# Designing an antibody Fv against a bacterial DUF4177 domain-containing protein

The target is a bacterial DUF4177 domain-containing protein: MNRSLGYLGYLDPPLREPVQPPIVYVRDELVWAYKQLARNLAKEDAPTEAELNALGADGWELTAIFTDSPFVYFYFKRLADSDGN

The starting Fv, numbered sequentially along its heavy (H:) and light (L:) chains: VH: QVQLVESGPALVKPTQTLTLTCSFSGFSLKRDGGMASWIRQPPGKALEWLALIAFNDMKYYSSSLKTRLTISKDTSKSQVVLTMTNMDPVDTATYYCARVRFQFDGISFYFDLWGRGTLVTVSS VL: QPVLTQPPSASGTPGQRVTISCSGSSSKNVFGAVSWYQQVPGTAPKLLIYGNDKRPSGVPDRFSGSKSATSASLAISGLQSEDEADYYCAAASLGSDITLVFGGGTKLTVL

A model of the two together, with the target as the first chain:
Amino acid sequence: MNRSLGYLGYLDPPLREPVQPPIVYVRDELVWAYKQLARNLAKEDAPTEAELNALGADGWELTAIFTDSPFVYFYFKRLADSDGN
Amino acid sequence: QVQLVESGPALVKPTQTLTLTCSFSGFSLKRDGGMASWIRQPPGKALEWLALIAFNDMKYYSSSLKTRLTISKDTSKSQVVLTMTNMDPVDTATYYCARVRFQFDGISFYFDLWGRGTLVTVSS
Amino acid sequence: QPVLTQPPSASGTPGQRVTISCSGSSSKNVFGAVSWYQQVPGTAPKLLIYGNDKRPSGVPDRFSGSKSATSASLAISGLQSEDEADYYCAAASLGSDITLVFGGGTKLTVL
């Protein structure tokens, strides 16, 4: 923009030209990691509340359960950070 | 050059509040970077766990000491801080900070990296 | 308060196999997977075993771990004089609150 109006003049003046930065693709902010827990209910119990809370302490969310008797499969997800951790 | 270093050593009088800082380098306590914990060991005695802070700021404390303990972290400074109130001569110990890893299978919390320890002496 | 119990001492001669047990204090306490630590006097503990039976890089394969329902064991085969140290087990107690617990420690003497 000039000093009286905009950007012409002096000096290298009008740095009001639209410096849109180049489009820079960054990593998707939502990167999901997944884990499976399989239990044979003929030999062992399903996860208890305490076990689920321990997994939650490390950020794991139970998302799905699939049953193929006597097996049950529990699927957990967690957000990975930008460094894949 | 991954390490943790405890502040100190410290000499503290009974009833005073202890503040210990763990400075870490070469890693981050972000997601999957590990958690931080404090452990103490009185001279000639067993290791005793004190507190854990997870990457999402969930905090866990020894049940017998939880009214005296506060753990916090500042990831921008690469630091974890333990505060312990109302110190007593029985609290004299070497205090360690440690990195805790989690393994999904079997629900495993384990201390994979330890500081060298810092002596805290409580005497009148 | 959940407790992990270890024998206070163990001993062996060079070349022998020694085991150190770690057991929970109550059937009502649920513990997660066990980890084991070696502490040479005057130094910080060092991780030997995690996840009941896994060795981190740099730990000799003569150290091994196992677990049954409420008891875990550290085994040291081919015992060497440098194995003389204190050994601790640890696990998370998964009660109403999550608590990390160390065993009382075992002093291993190499005769």

All structures and outcomes here are computed predictions, untested by experiment.

## 1. H:M35H + H:Y60L

What happens with H:M35H + H:Y60L, in CDR-H1 and CDR-H2? Predicted affinity falls. In the starting design, H:Met35 just grazes the target's Asp58, and H:Tyr60 its Ala57. The variant cannot be placed on the target with confidence, so its contacts offer no explanation, and neither substitution can be blamed alone. The starting design remains the parent, the best so far on which each trial builds.

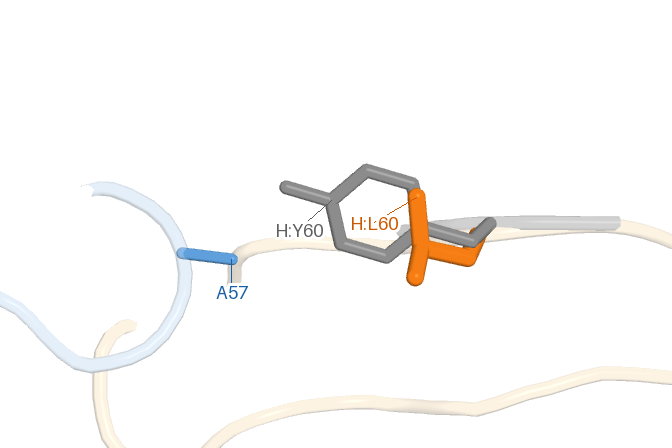
H:Y60L near target Ala57, laid onto the parent's pose, with the old side chain gray, the new one orange and the target's residues blue. In every panel, a dashed line is a polar contact in that particular model; the text follows the consensus of the predictions, so the two can differ.

## 2. H:G33R

What does H:G33R do in CDR-H1? Predicted binding is far stronger. Glycine makes no steady contact, whereas H:Arg33 packs against the target's Arg78 and Asp81, forms a salt bridge with Asp81, and hydrogen-bonds to the backbone of Leu79 and Asn85. Its long, charged side chain seems well suited to this polar stretch, enough to outweigh the nearby positive charge of Arg78. This variant becomes the parent.

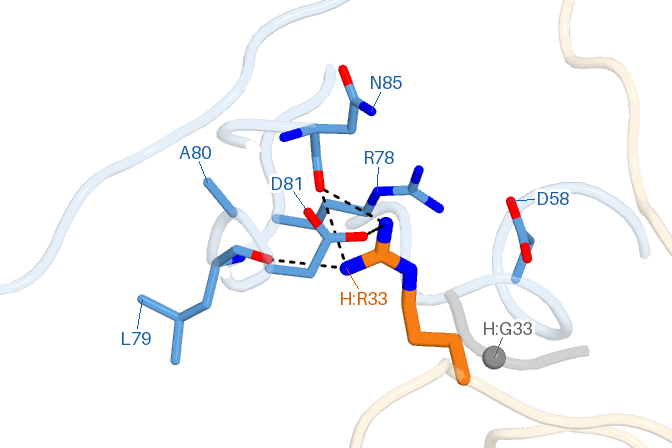
H:G33R with target Asp58, Arg78, Leu79, Ala80, Asp81 and Asn85, the old binder laid onto the new pose.

## 3. H:M35L + H:F102L

How does the design fare with H:M35L + H:F102L? It is expected to be a weaker binder. H:Leu35 packs against the target's Asp58, which methionine only brushed. In CDR-H3, H:Leu102 meets the same helix residues as phenylalanine: Ala54, Leu55 and Asp58. Elsewhere, H:Phe55 trades a backbone hydrogen bond with Ala57 for packing, and H:Phe104 loses Gln36. Removing the ring may cost something, but the two substitutions cannot be separated, and neither is kept.

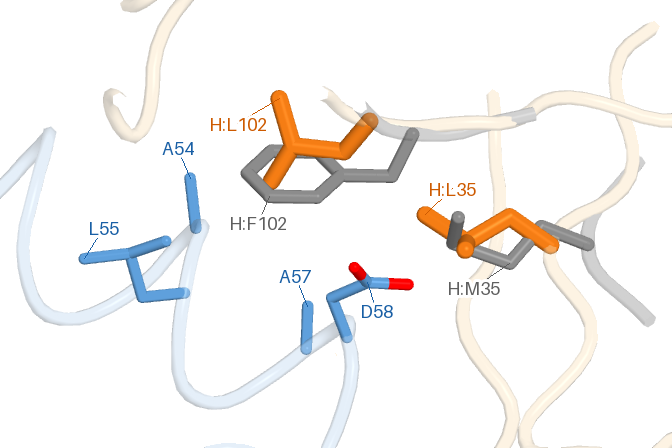
H:M35L + H:F102L with target Ala54, Leu55, Ala57 and Asp58.

## 4. H:Y60F

Does H:Y60F, which removes only a hydroxyl, make a difference? Predicted affinity rises. Tyrosine merely skims the target's Asn53, while H:Phe60 settles against both Asn53 and Ala57. The less polar ring probably lies more comfortably on this helix. Its neighbors adjust too: H:Met35 gains packing on Ala57 and Asp58, and H:Phe55 on Asp58, although some contacts, including the backbone hydrogen bond from H:Phe55 to Ala57, disappear. The substitution is carried forward.

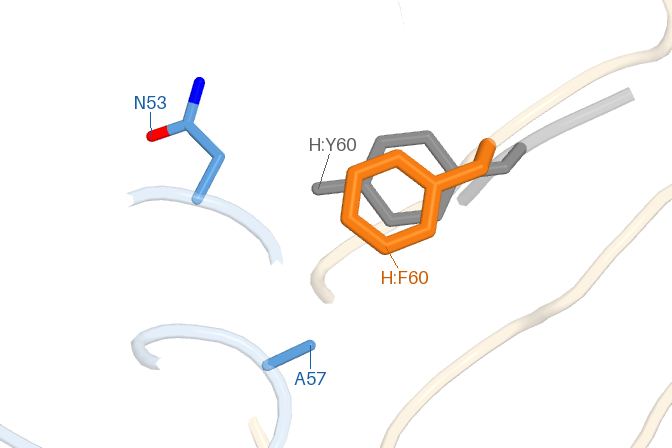
H:Y60F with target Asn53 and Ala57.

## 5. H:R33I

What follows from H:R33I, a hydrophobic residue in place of a charged one? The predicted effect is strongly negative. Isoleucine makes no steady contact, giving up the salt bridge to the target's Asp81, the backbone hydrogen bonds and the packing. Since glycine also fails to engage here, the position appears to need reach and polar groups more than bulk. H:Arg33 stays.

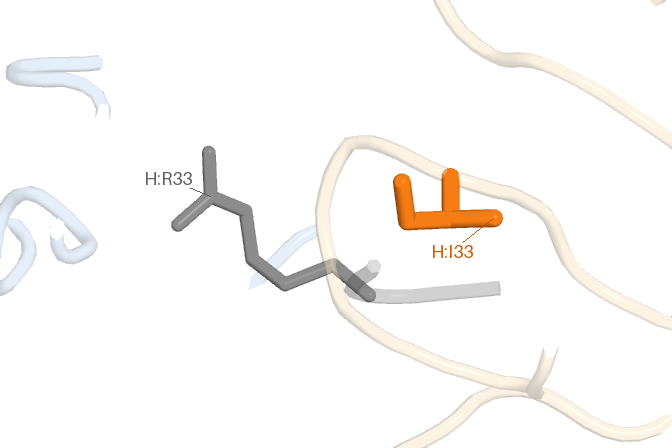
H:R33I, with the old binder laid onto the new pose and no target residue near enough to draw.

## 6. H:F55Y

What about adding a hydroxyl in CDR-H2 with H:F55Y? Predicted affinity is about the same. Phenylalanine rests on the target's Asp58 and Gly59, where the helix ends. Tyrosine keeps only Asp58, which suggests that either ring supplies the packing that matters. The parent is retained.

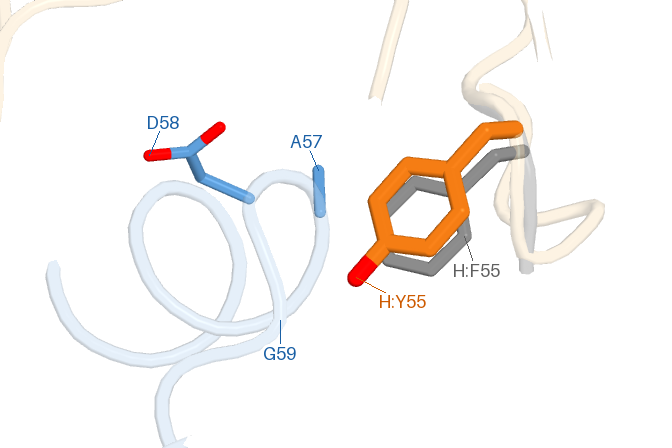
H:F55Y with target Ala57, Asp58 and Gly59.

## 7. L:D97F

How does CDR-L3 respond to L:D97F? The predicted effect is neutral. Both aspartate and phenylalanine make only glancing contact with the target's Ala50. At the rim of the interface, even this large change in chemistry seems to have little to act on, and it is not adopted.

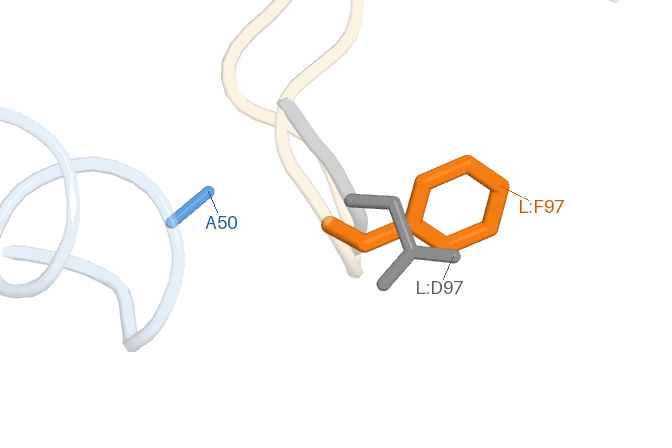
L:D97F with target Ala50.

## 8. H:F102K

What does a positive charge bring in H:F102K? It is computed to be unfavorable. Lysine lies against the target's Ala54, Leu55 and Asp58, as phenylalanine does, but forms no salt bridge with Asp58. H:Ile107 picks up Glu51, while L:Leu94 loses its contacts with Thr48 and Glu51, and H:Met35 loses Asp58. A flexible, charged chain is probably a poorer cover for this partly nonpolar surface than a flat ring. The parent stands.

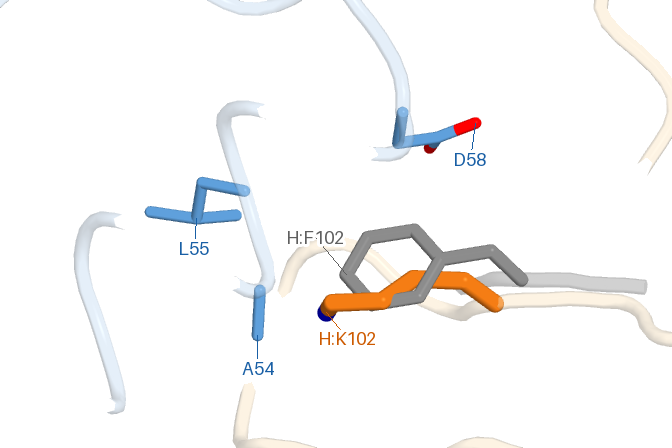
H:F102K with target Ala54, Leu55 and Asp58.

## 9. H:F102P

And H:F102P, at the same position? Predicted affinity falls sharply, and the variant is dropped. No reliable pose emerges to compare with phenylalanine's packing on the target helix. Proline removes the aromatic ring and restricts the backbone, so it may distort CDR-H3, but there are no contacts to confirm this.

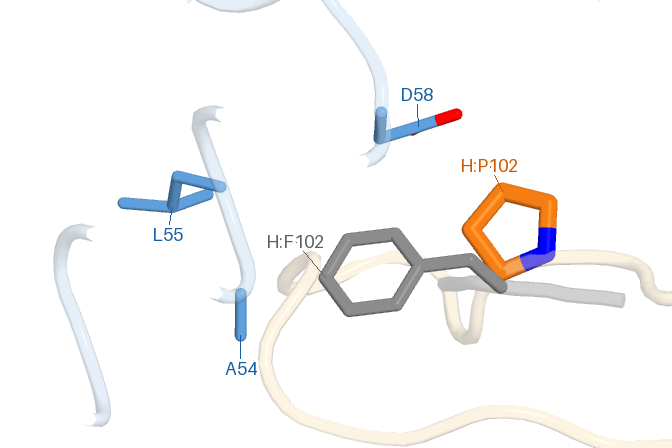
H:F102P with target Ala54, Leu55 and Asp58.

## 10. H:A54V

What is the effect of a slightly larger side chain, H:A54V, in CDR-H2? Predicted binding is weaker. Valine touches the target's Ala57 just as alanine does, but H:Phe55 comes away from Asp58 and Gly59, and H:Asn56 loses its hydrogen bond to the backbone of Gly56. The branched side chain likely nudges the loop out of place. H:Ala54 is kept.

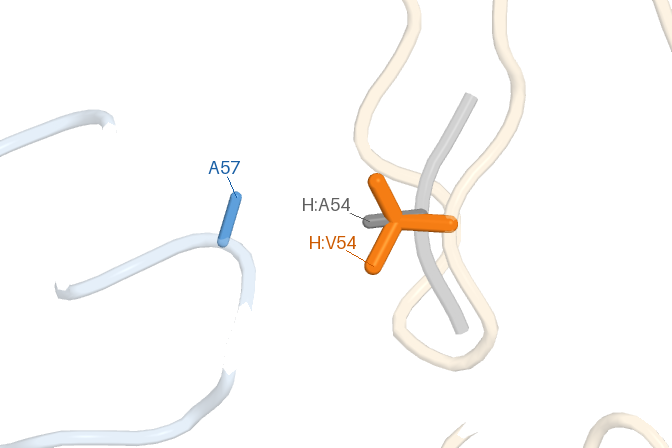
H:A54V with target Ala57.

## 11. H:F60Y + L:L94I

Where does H:F60Y + L:L94I take the design? It is expected to be a much weaker binder. H:Tyr60 only brushes the helix on which phenylalanine packs, and several neighboring changes from trial 4 reverse. In CDR-L3, L:Leu94 packs on the target's Glu51 and makes a backbone hydrogen bond to Thr48; isoleucine loses that bond and scarcely reaches Glu51. Trial 4 already shows a predicted cost for tyrosine, and the larger drop here suggests that isoleucine adds to it. Neither is kept.

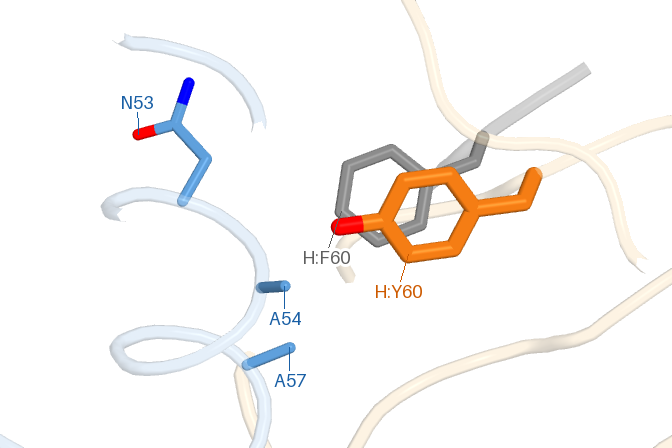
H:F60Y with target Asn53, Ala54 and Ala57.

## 12. H:F102M

How does H:F102M, one hydrophobic residue for another, compare? It is computed to be highly unfavorable. Methionine still packs on the target's Ala54, Leu55 and Asp58, so the contacts do not explain the size of the loss, or why it exceeds that with lysine. Every replacement tried here removes the ring, which points to its shape and rigidity mattering beyond hydrophobicity. H:Phe102 remains.

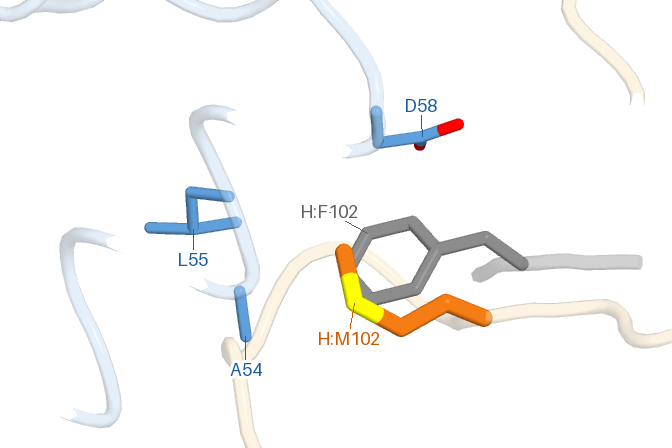
H:F102M with target Ala54, Leu55 and Asp58.

## 13. H:F55D

What happens when H:F55D introduces an acid into CDR-H2? Predicted affinity falls steeply. The packing on the target's Asp58 and Gly59 vanishes, and aspartate finds no steady partner. It is short and may be repelled by Asp58. Given that tyrosine is tolerated, this position seems to prefer an aromatic ring, and the parent keeps its phenylalanine.

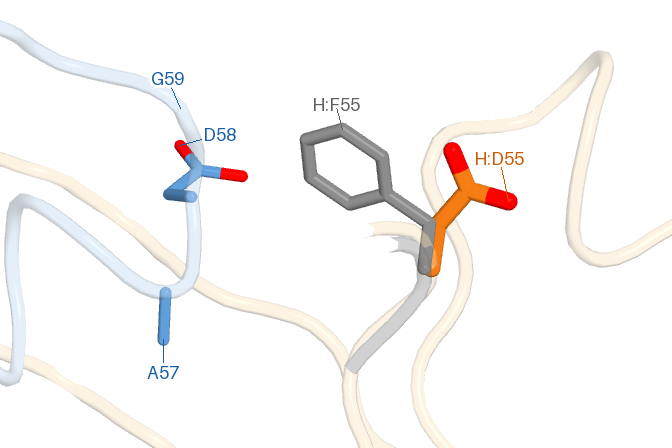
H:F55D with target Ala57, Asp58 and Gly59.

## 14. L:I98Y

What does L:I98Y do in CDR-L3? Predicted binding is essentially unchanged. Isoleucine packs on the target's Ala50, Asn53 and Ala54, and tyrosine retains the alanines. H:Ile107 gains Glu51, while H:Met35 and H:Met58 lose some packing. These shifts may roughly cancel, and the parent continues as it is.

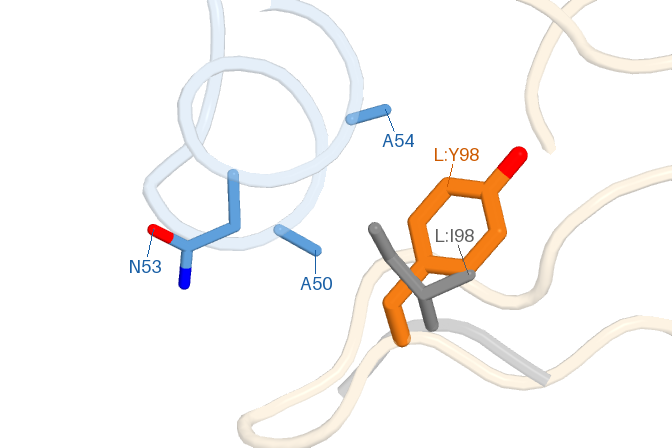
L:I98Y with target Ala50, Asn53 and Ala54.

## 15. H:F104D

What comes of H:F104D in CDR-H3? The predicted effect is strongly negative. Phenylalanine nestles among the target's strand residues Lys35, Gln36, Leu37 and Phe76, together with Leu55 from the helix and Trp60 from a loop. Aspartate keeps only Lys35, with which it forms a salt bridge. That ion pair apparently cannot repay the loss of a largely hydrophobic pocket, so the variant is set aside.

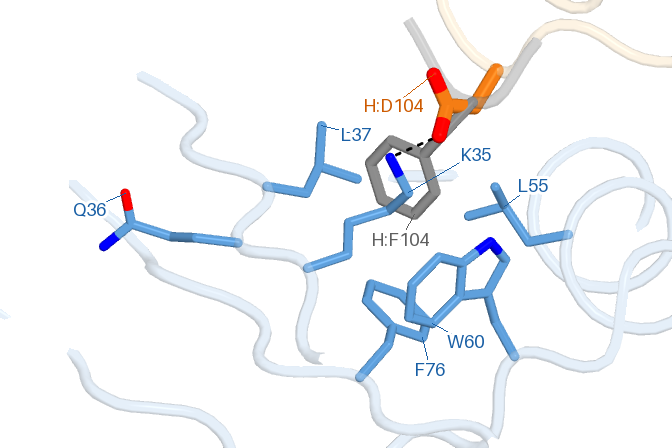
H:F104D with target Lys35, Gln36, Leu37, Leu55, Trp60 and Phe76.

## 16. L:L94F + L:I98V

What if one CDR-L3 side chain grows and another shrinks, as in L:L94F + L:I98V? Predicted binding is stronger. L:Phe94 gives up the backbone hydrogen bond to the target's Thr48 but spreads across Ala50, Glu51 and Ala54. L:Val98 keeps Ala50 and Ala54 while releasing Asn53. Elsewhere, H:Ile107 gains Glu51 and H:Met58 loses Gly56. The ring plausibly covers this alanine-rich face better, with valine making room, though neither substitution is tested alone. Both enter the new parent.

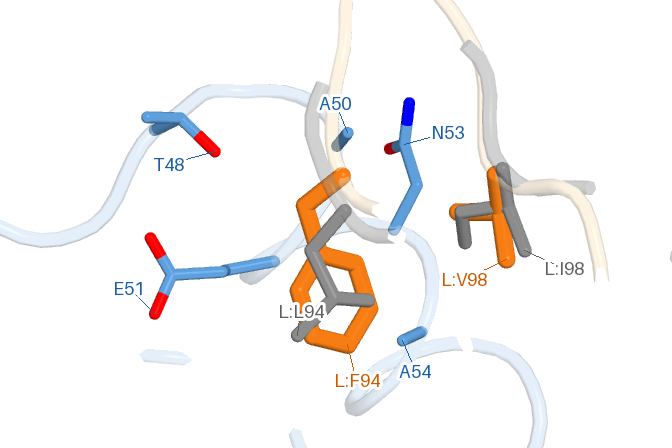
L:L94F + L:I98V with target Thr48, Ala50, Glu51, Asn53 and Ala54.

## 17. H:F104M

How does the pocket respond to H:F104M? Predicted affinity falls. Methionine holds on to the target's Lys35, Leu55, Trp60 and Phe76 but misses Gln36 and Leu37, and H:Ile107 loses Leu55. The penalty is milder than for aspartate, consistent with a pocket that prefers a nonpolar occupant and is filled more fully by a ring. H:Phe104 stays.

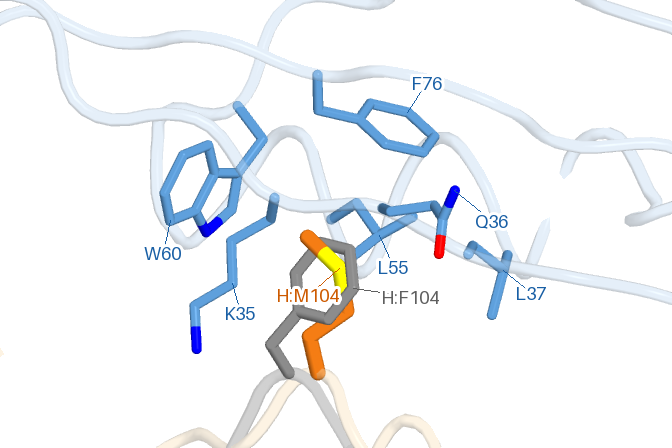
H:F104M with target Lys35, Gln36, Leu37, Leu55, Trp60 and Phe76.

## 18. L:D97T

Does L:D97T, which trades a charge for a small polar group, matter? Predicted affinity holds steady. Threonine only grazes the target's Ala50, like aspartate and phenylalanine before it, reinforcing the idea that this side chain contributes little. The parent is unchanged.

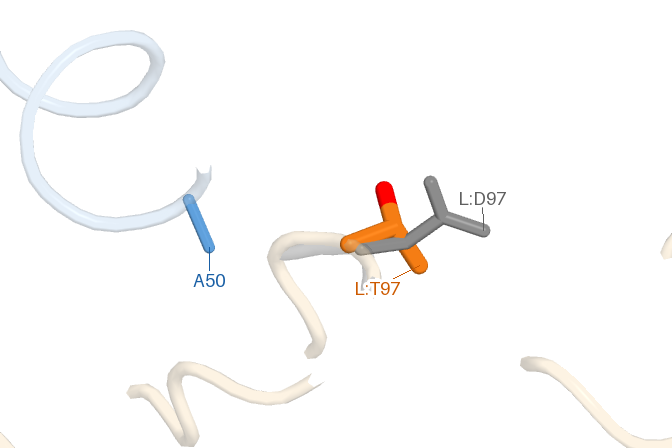
L:D97T with target Ala50.

## What this target wants from a binder

The best design comes from trial 16 and carries H:G33R + H:Y60F + L:L94F + L:I98V. Its interface is confidently modelled, and it is predicted to bind far more strongly than the starting design.

Its sequence is: VH: QVQLVESGPALVKPTQTLTLTCSFSGFSLKRDRGMASWIRQPPGKALEWLALIAFNDMKFYSSSLKTRLTISKDTSKSQVVLTMTNMDPVDTATYYCARVRFQFDGISFYFDLWGRGTLVTVSS VL: QPVLTQPPSASGTPGQRVTISCSGSSSKNVFGAVSWYQQVPGTAPKLLIYGNDKRPSGVPDRFSGSKSATSASLAISGLQSEDEADYYCAAASFGSDVTLVFGGGTKLTVL

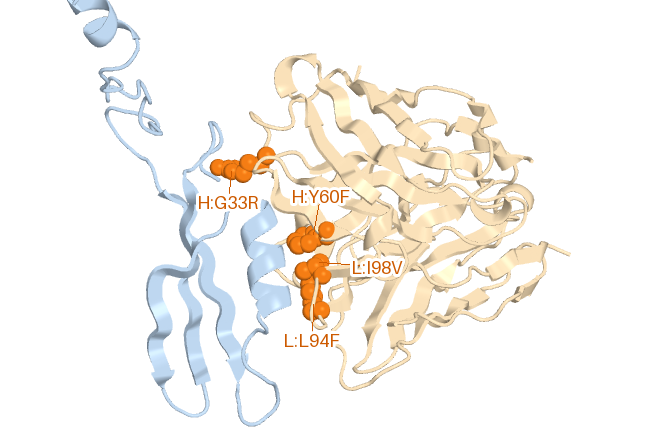
The final complex, with the target pale blue, the binder pale orange and the side chains that differ from the start as orange spheres.

The predictions favor one long, charged anchor: H:Arg33, which pairs with the target's Asp81 and hydrogen-bonds to the nearby backbone. They also favor H:Phe104 in the pocket lined by Leu37, Leu55, Trp60 and Phe76.

Along the target helix from Ala50 to Asp58, they favor aromatic packing: phenylalanine at H:102 and H:60, phenylalanine or tyrosine at H:55, and L:Phe94 together with L:Val98. H:Ala54 is best left small, so that CDR-H2 can keep its packing and its hydrogen bond to Gly56. L:97 is indifferent among the residues tried.

The predictions argue against glycine or isoleucine at H:33, acids at H:55 and H:104, a hydroxyl on the ring at H:60, and giving up the rings at H:102 and H:104, even for hydrophobic methionine.